The binder covers a mostly helical face of FliT from Aneurinibacillus aneurinilyticus, where hydrophobic side chains lie among charged ones, with the target's C-terminal loop nearby. It is a nanobody of 123 residues, numbered sequentially along the chain, as is the target.

Target sequence: MNDHVDKKQLLLSMKEETSAQLHAVHAENVDEFLHRVEKCERITKLIDQLDSMGNKSEPAEEKEIKHIIKDILELREQITPLLEPLREKLRQRSVIERKQTIIHQGYGEEDTYHPSIFFDKKN

Starting binder: QVQLQESGGGLVQPGGSLRLSCAASGDISSIRAMGWYRQAPGHQRELVAVKLRLNYDKYTESVKGRFTISRDNARKMVYLQMNSLKPEDTAVYYCNASTDMFFGSGLDGYDYWGQGTQVTVSS

A model of the two together, with the target as the first chain:
Amino acid sequence: MNDHVDKKQLLLSMKEETSAQLHAVHAENVDEFLHRVEKCERITKLIDQLDSMGNKSEPAEEKEIKHIIKDILELREQITPLLEPLREKLRQRSVIERKQTIIHQGYGEEDTYHPSIFFDKKN
Amino acid sequence: QVQLQESGGGLVQPGGSLRLSCAASGDISSIRAMGWYRQAPGHQRELVAVKLRLNYDKYTESVKGRFTISRDNARKMVYLQMNSLKPEDTAVYYCNASTDMFFGSGLDGYDYWGQGTQVTVSS
Repeated sequence: MNDHVDKKQLLLSMKEETSAQLHAVHAENVDEFLHRVEKCERITKLIDQLDSMGNKSEPAEEKEIKHIIKDILELREQITPLLEPLREKLRQRSVIERKQTIIHQGYGEEDTYHPSIFFDKKN
Repeated sequence: QVQLQESGGGLVQPGGSLRLSCAASGDISSIRAMGWYRQAPGHQRELVAVKLRLNYDKYTESVKGRFTISRDNARKMVYLQMNSLKPEDTAVYYCNASTDMFFGSGLDGYDYWGQGTQVTVSS
């Protein structure tokens, strides 16, 4: 039997994964935090797919969805101020990766852009 | 690649109103949230208002009831109606667009920023 996957269920899963992110941040567990970020990215893509299919939400479901979004936003507000210790650990890991790249670059090639959610900044 | 252009800033007396506009152009299909931040001299940039793709609006406490964020999807515009302006609202206001479904996290996507528009509330 196929699981019935709808937007509300995906957002509930997002809330669970965001809670896990908060726990990982408190523990300064970078690997667990990144694992949960990846899960949230996959959930986001599934929600995009549902929206592109043009489904409609019932008014009562819309109220429940807004409540779940509010809960997720509150969790993210708690995560954000705790990110600085993780950013420093990630910065240090990025420096190590850069040194390893230089060592392996015996063949001399163009620098590649490395998009990272932790270094996506403006100003 | 997304370009954001703000307009509508200026000088206004206390109690006055301004409407800020932000036009989005370029590869905008990935945008999931748009909003406004502000930065006063000597302070960190702070969230003012955000509109999520899911029709969820969030406001910082100091502007609730006075500011209203809105969206014109056909024109790819986001507006911030600012009423009952106070001297403490004086700041550079920045439009932000995010590929993150929950705006402002910086964890799950990329942010785009406008150049900013000055709002000055003074006698």

All structures and outcomes here are model predictions, and experiments might show otherwise. Each mutant is built on the best design so far and compared with it.

## Mutant 1

The variant with Ser105→Thr and Tyr110→Trp, both in CDR3, shows essentially no change in predicted affinity. Thr105 loses serine's hydrogen bond to target Arg76, while the larger ring at 110 reaches target Val37. Loss and gain may cancel, and neither mutation is kept.

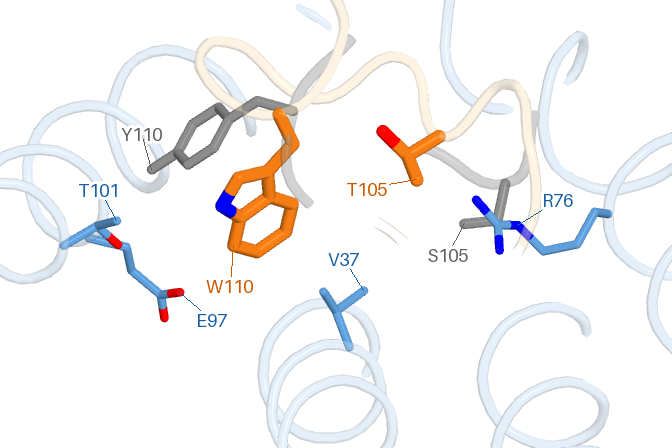
Ser105→Thr and Tyr110→Trp near target Val37 and Arg76, with the old binder laid onto the new pose (old side chains gray, new orange, target residues blue). The close-ups each come from a single predicted structure, whose polar contacts are dashed; the discussion ignores those that don't recur across predictions.

## Mutant 2

For predicted binding, Arg32→Glu in CDR1 with Tyr56→Glu in CDR2 is strongly detrimental. Arg32 forms a salt bridge with target Asp48, which glutamate would repel. Tyr56 lies against target Lys66, Ile69, Lys70 and Leu73, a broad patch that glutamate would cover poorly. These are inferences, since the mutant has no reliable pose.

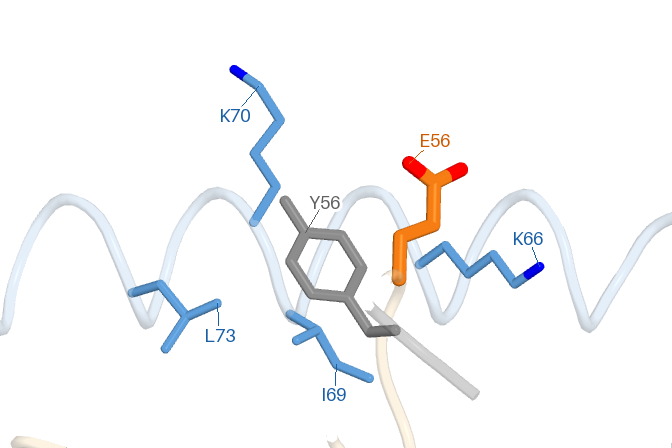
Tyr56→Glu laid onto the earlier pose, beside target Lys66, Ile69, Lys70 and Leu73.

## Mutant 3

The binder with Asp100→Phe and Tyr110→Trp in CDR3 is predicted to underperform the best design so far. Its placement is uncertain, but phenylalanine cannot replace aspartate's salt bridge to target Arg76. Because mutant 1 tolerates Trp110, suspicion falls on position 100.

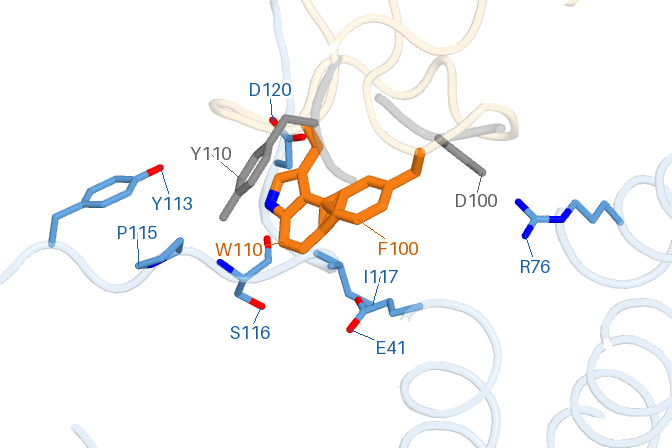
Asp100→Phe and Tyr110→Trp laid onto the earlier pose, near target Glu41, Arg76 and Ser116.

## Mutant 4

Introduced into CDR3, Met101→Leu and Tyr110→Arg give a greatly improved computed affinity. Leucine preserves methionine's packing on target Thr44 and Ile47. Tyr110 only grazes the target's loop, whereas arginine forms a salt bridge with target Glu41, an acid that starts out close to the binder's own Asp108. Better charge pairing is a plausible explanation, although neither mutation is tested alone. Both are carried forward.

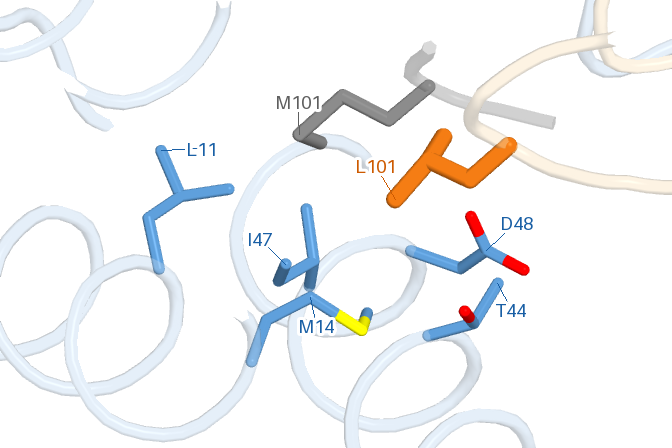
Met101→Leu among target Thr44, Ile47 and Asp48.

## Mutant 5

With Ser29→Leu in CDR1 and Arg53→Trp in CDR2, modelled binding falls far behind. Ser29 rests on target Pro115, and Arg53 pairs with target Asp48 and Asp51. No dependable pose emerges, but tryptophan would leave both acids without that positive partner.

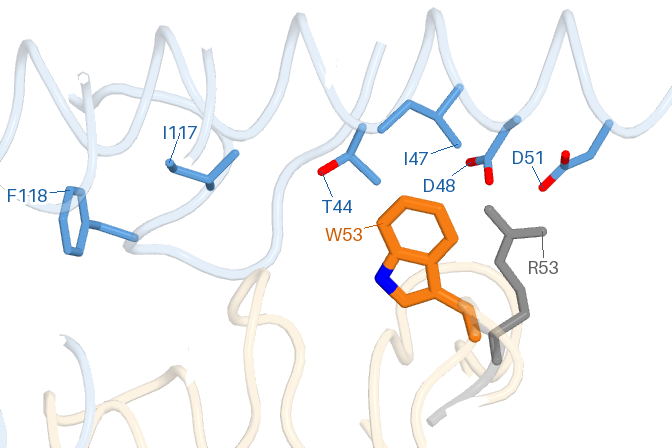
Arg53→Trp beside target Asp48, Asp51, Ile117 and Phe118.

## Mutant 6

Asn55→Asp in CDR2 with Gly104→Phe in CDR3 yields a predicted gain in affinity. Position 55 gives up a backbone hydrogen bond to target Lys66. At 104, the backbone hydrogen bond moves from target Thr80 to Arg76, and the new ring lies across target Leu73, Arg76 and Glu77. Even charged residues offer carbon chains to pack against, and covering them may explain the gain. Both mutations are kept.

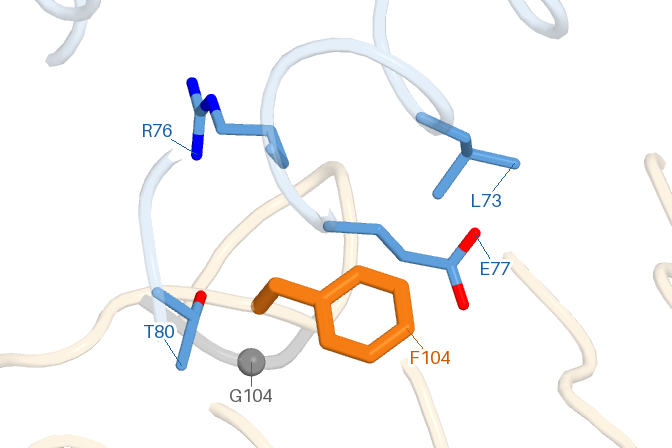
Gly104→Phe with target Leu73, Arg76, Glu77 and Thr80.

## Mutant 7

As far as predicted binding goes, Ser30→Asn in CDR1 with Gly106→Leu in CDR3 is beneficial. Position 30 goes from no steady contact to merely brushing target Ile117. Gly106 hardly reaches target Leu83, but leucine settles against target Phe33, Val37 and Arg76. Burying this largely nonpolar patch seems the likelier contribution, and both mutations join the best design so far.

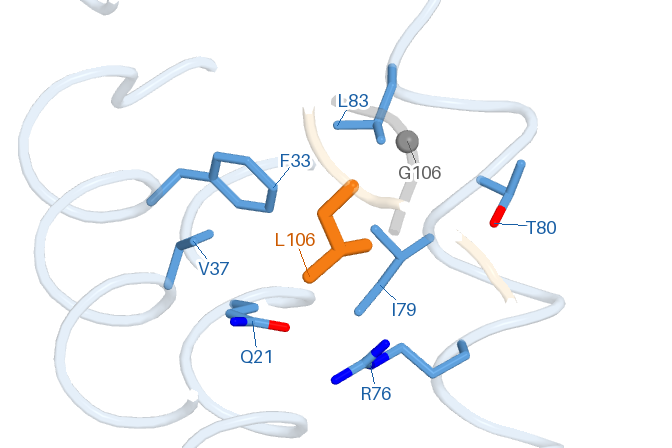
Gly106→Leu among target Phe33, Val37, Arg76 and Leu83.

## Mutant 8

The binder with Leu54→Val in CDR2 and Leu101→Ala in CDR3 is expected to underperform badly. Leu54 normally touches target Ile69, and Leu101 covers target Thr44 and Ile47. The mutant cannot be placed with confidence, but both shorter side chains would probably leave gaps.

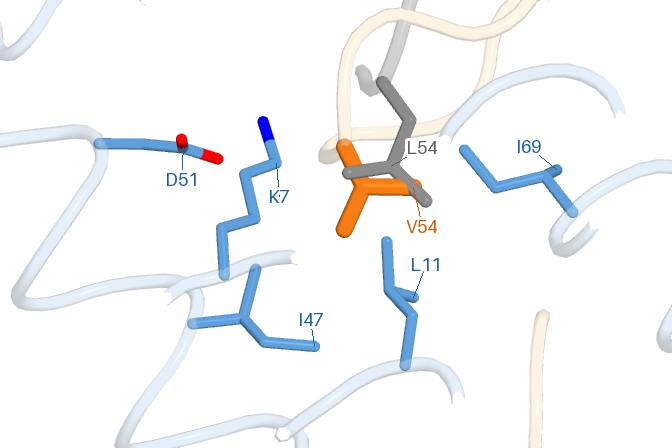
Leu54→Val near target Ile47, Asp51 and Ile69.

## Mutant 9

Met34→Val in CDR1 and Thr99→Gln in CDR3 leave computed affinity about the same. Valine loses methionine's packing on target Phe118 and Phe119, while neither residue at 99 holds a contact. The pose shifts and other contacts with the target's loop disappear, suggesting that they contribute little. Neither mutation is adopted.

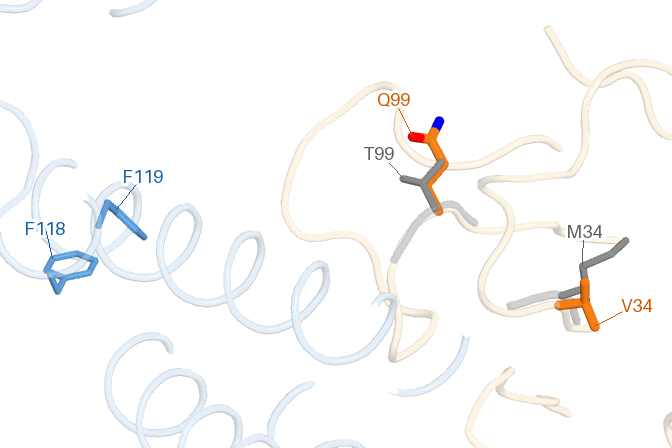
Met34→Val and Thr99→Gln, shown with target Phe118 and Phe119.

## Mutant 10

Predicted binding with Leu101→Tyr and Leu107→Phe in CDR3 trails the best design so far by a wide margin. Tyr101 still meets target Thr44 and Ile47 and adds a hydrogen bond to Asp48, while position 107 moves from target Val37 to Leu90. The binder shifts, perhaps to accommodate the rings. An extra hydrogen bond does not guarantee a better fit.

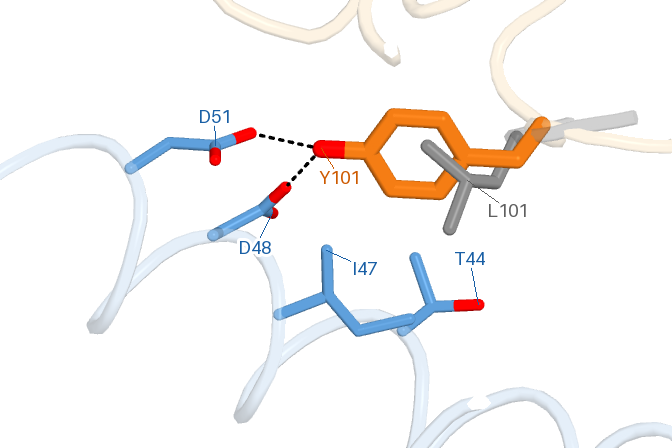
Leu101→Tyr beside target Thr44, Ile47, Asp48 and Asp51.

## Mutant 11

The CDR1 variant with Ile28→Thr and Met34→Val shows no appreciable change in modelled affinity. Thr28 loses isoleucine's contacts with target Ser116 and Phe119, Val34 again misses the target's phenylalanines, and the pose moves. Packing on this loop once more appears dispensable. The best design so far stands.

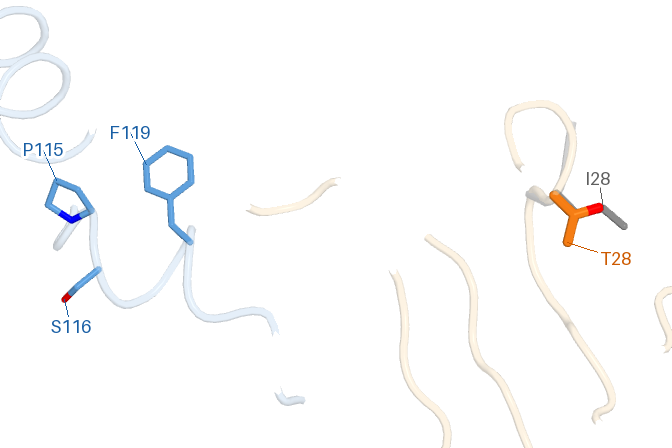
Ile28→Thr near target Pro115, Ser116 and Phe119.

## Mutant 12

Tyr56→Leu in CDR2 with Phe102→Tyr in CDR3 is predicted to be highly detrimental, and yields no trustworthy pose. Phe102 sits among target Met14, Ile69, Ile72, Leu73 and Arg76, a mostly hydrophobic pocket where a hydroxyl could be costly to bury. Leucine at 56 may also cover less of the target's helix than tyrosine does.

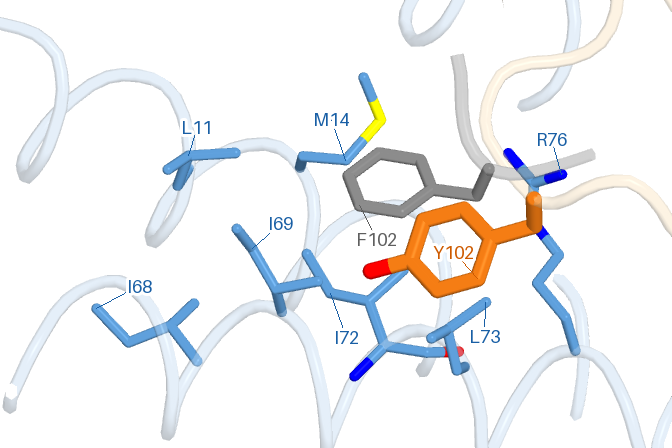
Phe102→Tyr laid onto the earlier pose, among target Met14, Ile69, Ile72, Leu73 and Arg76.

## Mutant 13

The binder with Lys58→Tyr in CDR2 and Asp108→Gln in CDR3 underperforms in the predictions. Lys58 pairs with target Glu77, and Asp108 with target Arg87. Their neutral replacements only skim those partners, so the lost salt bridges probably account for the decline.

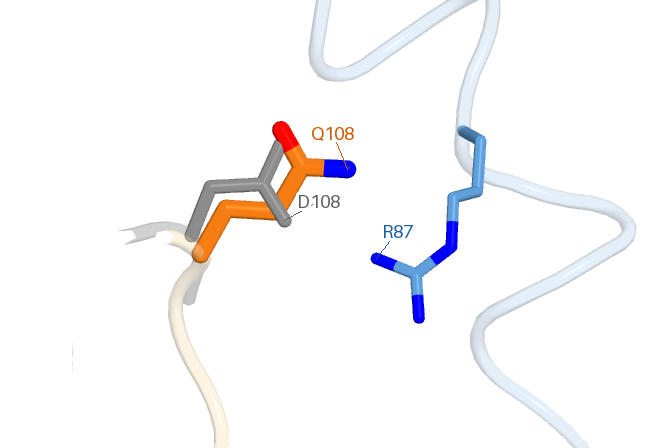
Asp108→Gln beside target Arg87.

## Mutant 14

Introduced into CDR2, Lys51→Met and Arg53→Lys roughly conserve predicted affinity. Position 51 loses contact with target Phe118. Lys53 gives up arginine's contacts with target Asp51 and Ile117 but forms a salt bridge with target Asp48. A positive charge near these acids may be enough. The pair is not retained.

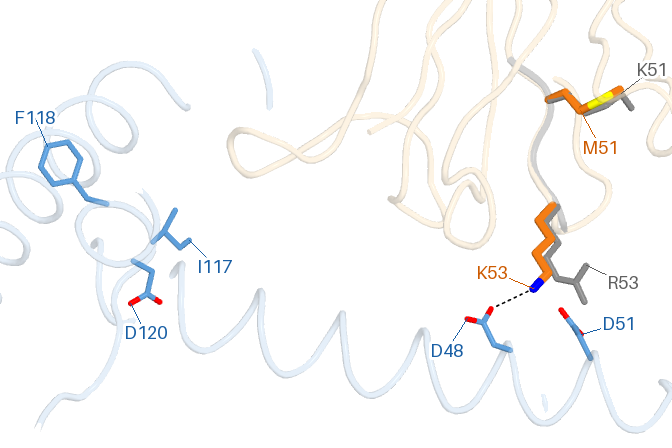
Lys51→Met and Arg53→Lys near target Asp48, Asp51, Ile117 and Phe118.

## Mutant 15

With Leu52→Phe and Asp55→Leu in CDR2, expected binding drops far below that of the best design so far. Leu52 only lightly touches target Ile69, Leu73 and Phe118, and Asp55 grazes target Lys66 and Asn123. With no credible mutant pose, these faint contacts do not explain the loss.

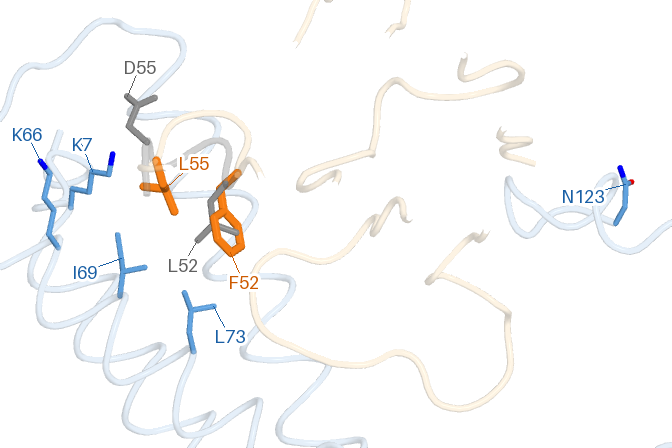
Leu52→Phe and Asp55→Leu near target Lys66, Ile69, Leu73 and Asn123.

## Mutant 16

Ile31→Trp in CDR1 with Asp100→Tyr in CDR3 brings a large loss in computed affinity and an unresolved pose. Ile31 is only just in contact with target Ile117 and Phe118, and tryptophan may not fit there. As in mutant 3, a ring at 100 removes the charge that pairs with target Arg76.

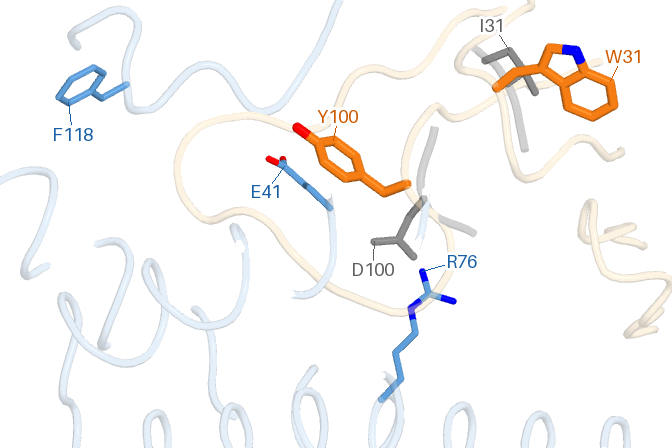
Ile31→Trp and Asp100→Tyr with target Glu41, Arg76 and Phe118.

## Mutant 17

For modelled binding, Arg32→Trp in CDR1 with Leu101→Ser in CDR3 is severely detrimental, leaving the placement uncertain. Tryptophan cannot make arginine's salt bridge to target Asp48, and small, polar serine is unlikely to cover target Thr44 and Ile47. Either could be responsible.

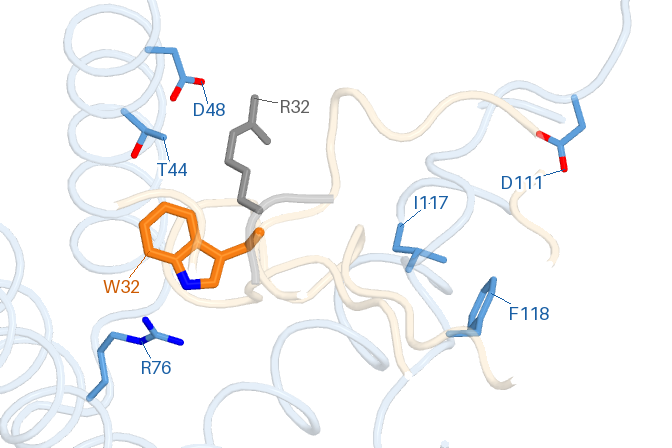
Arg32→Trp near target Thr44, Asp48 and Ile117.

## Mutant 18

The binder with Lys58→Asp in CDR2 and Phe102→Leu in CDR3 is predicted to do much worse. Charge reversal at 58 removes the salt bridge to target Glu77. Leu102 stays in the pocket but no longer reaches target Leu73, and the pose shifts. Both charge mismatch and poorer filling may contribute.

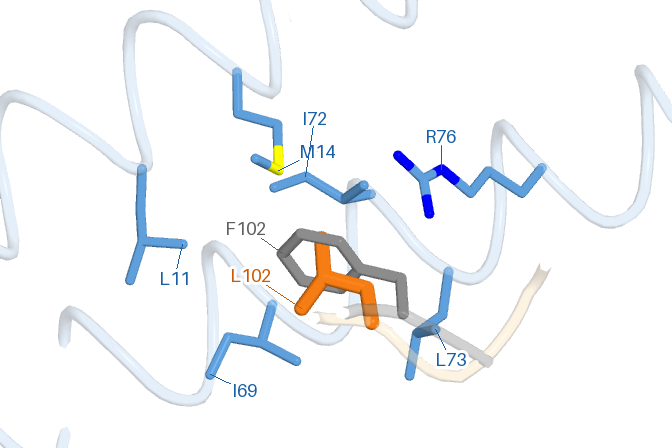
Phe102→Leu among target Met14, Ile69, Ile72, Leu73 and Arg76.

## What the predictions favor

The best design overall is mutant 7, carrying Ser30→Asn, Asn55→Asp, Met101→Leu, Gly104→Phe, Gly106→Leu and Tyr110→Arg. Its interface is modelled with confidence, and its predicted binding is far better than the starting binder's.

Final sequence: QVQLQESGGGLVQPGGSLRLSCAASGDISNIRAMGWYRQAPGHQRELVAVKLRLDYDKYTESVKGRFTISRDNARKMVYLQMNSLKPEDTAVYYCNASTDLFFFSLLDGRDYWGQGTQVTVSS

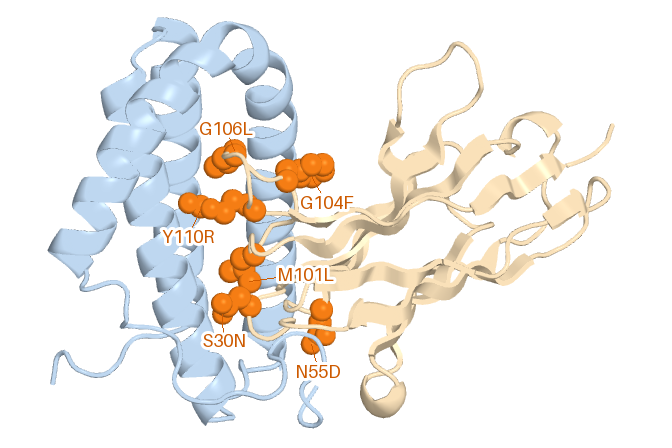
The final complex, with the target pale blue, the binder pale orange and the side chains that differ from the start as orange spheres.

Because mutations come in pairs, preferences at single positions remain inferences. The predictions favor a hydrophobic CDR3 against the target's helices: leucine at 101, phenylalanine in the pocket at 102, and phenylalanine and leucine in place of the glycines at 104 and 106. Leu54 and Tyr56 extend this packing from CDR2.

Around that core, they favor complementary charges: positive side chains at binder positions 32 and 53 for target Asp48 and Asp51, at 58 for target Glu77 and at 110 for target Glu41, with aspartates at 100 and 108 for target Arg76 and Arg87. Packing on the target's C-terminal loop through binder positions 28 and 34 seems to matter less.

The changes to avoid are neutralizing or reversing those charges, shrinking the core side chains, putting tyrosine at 101 or 102, and assuming that a lightly touching position has room for more bulk.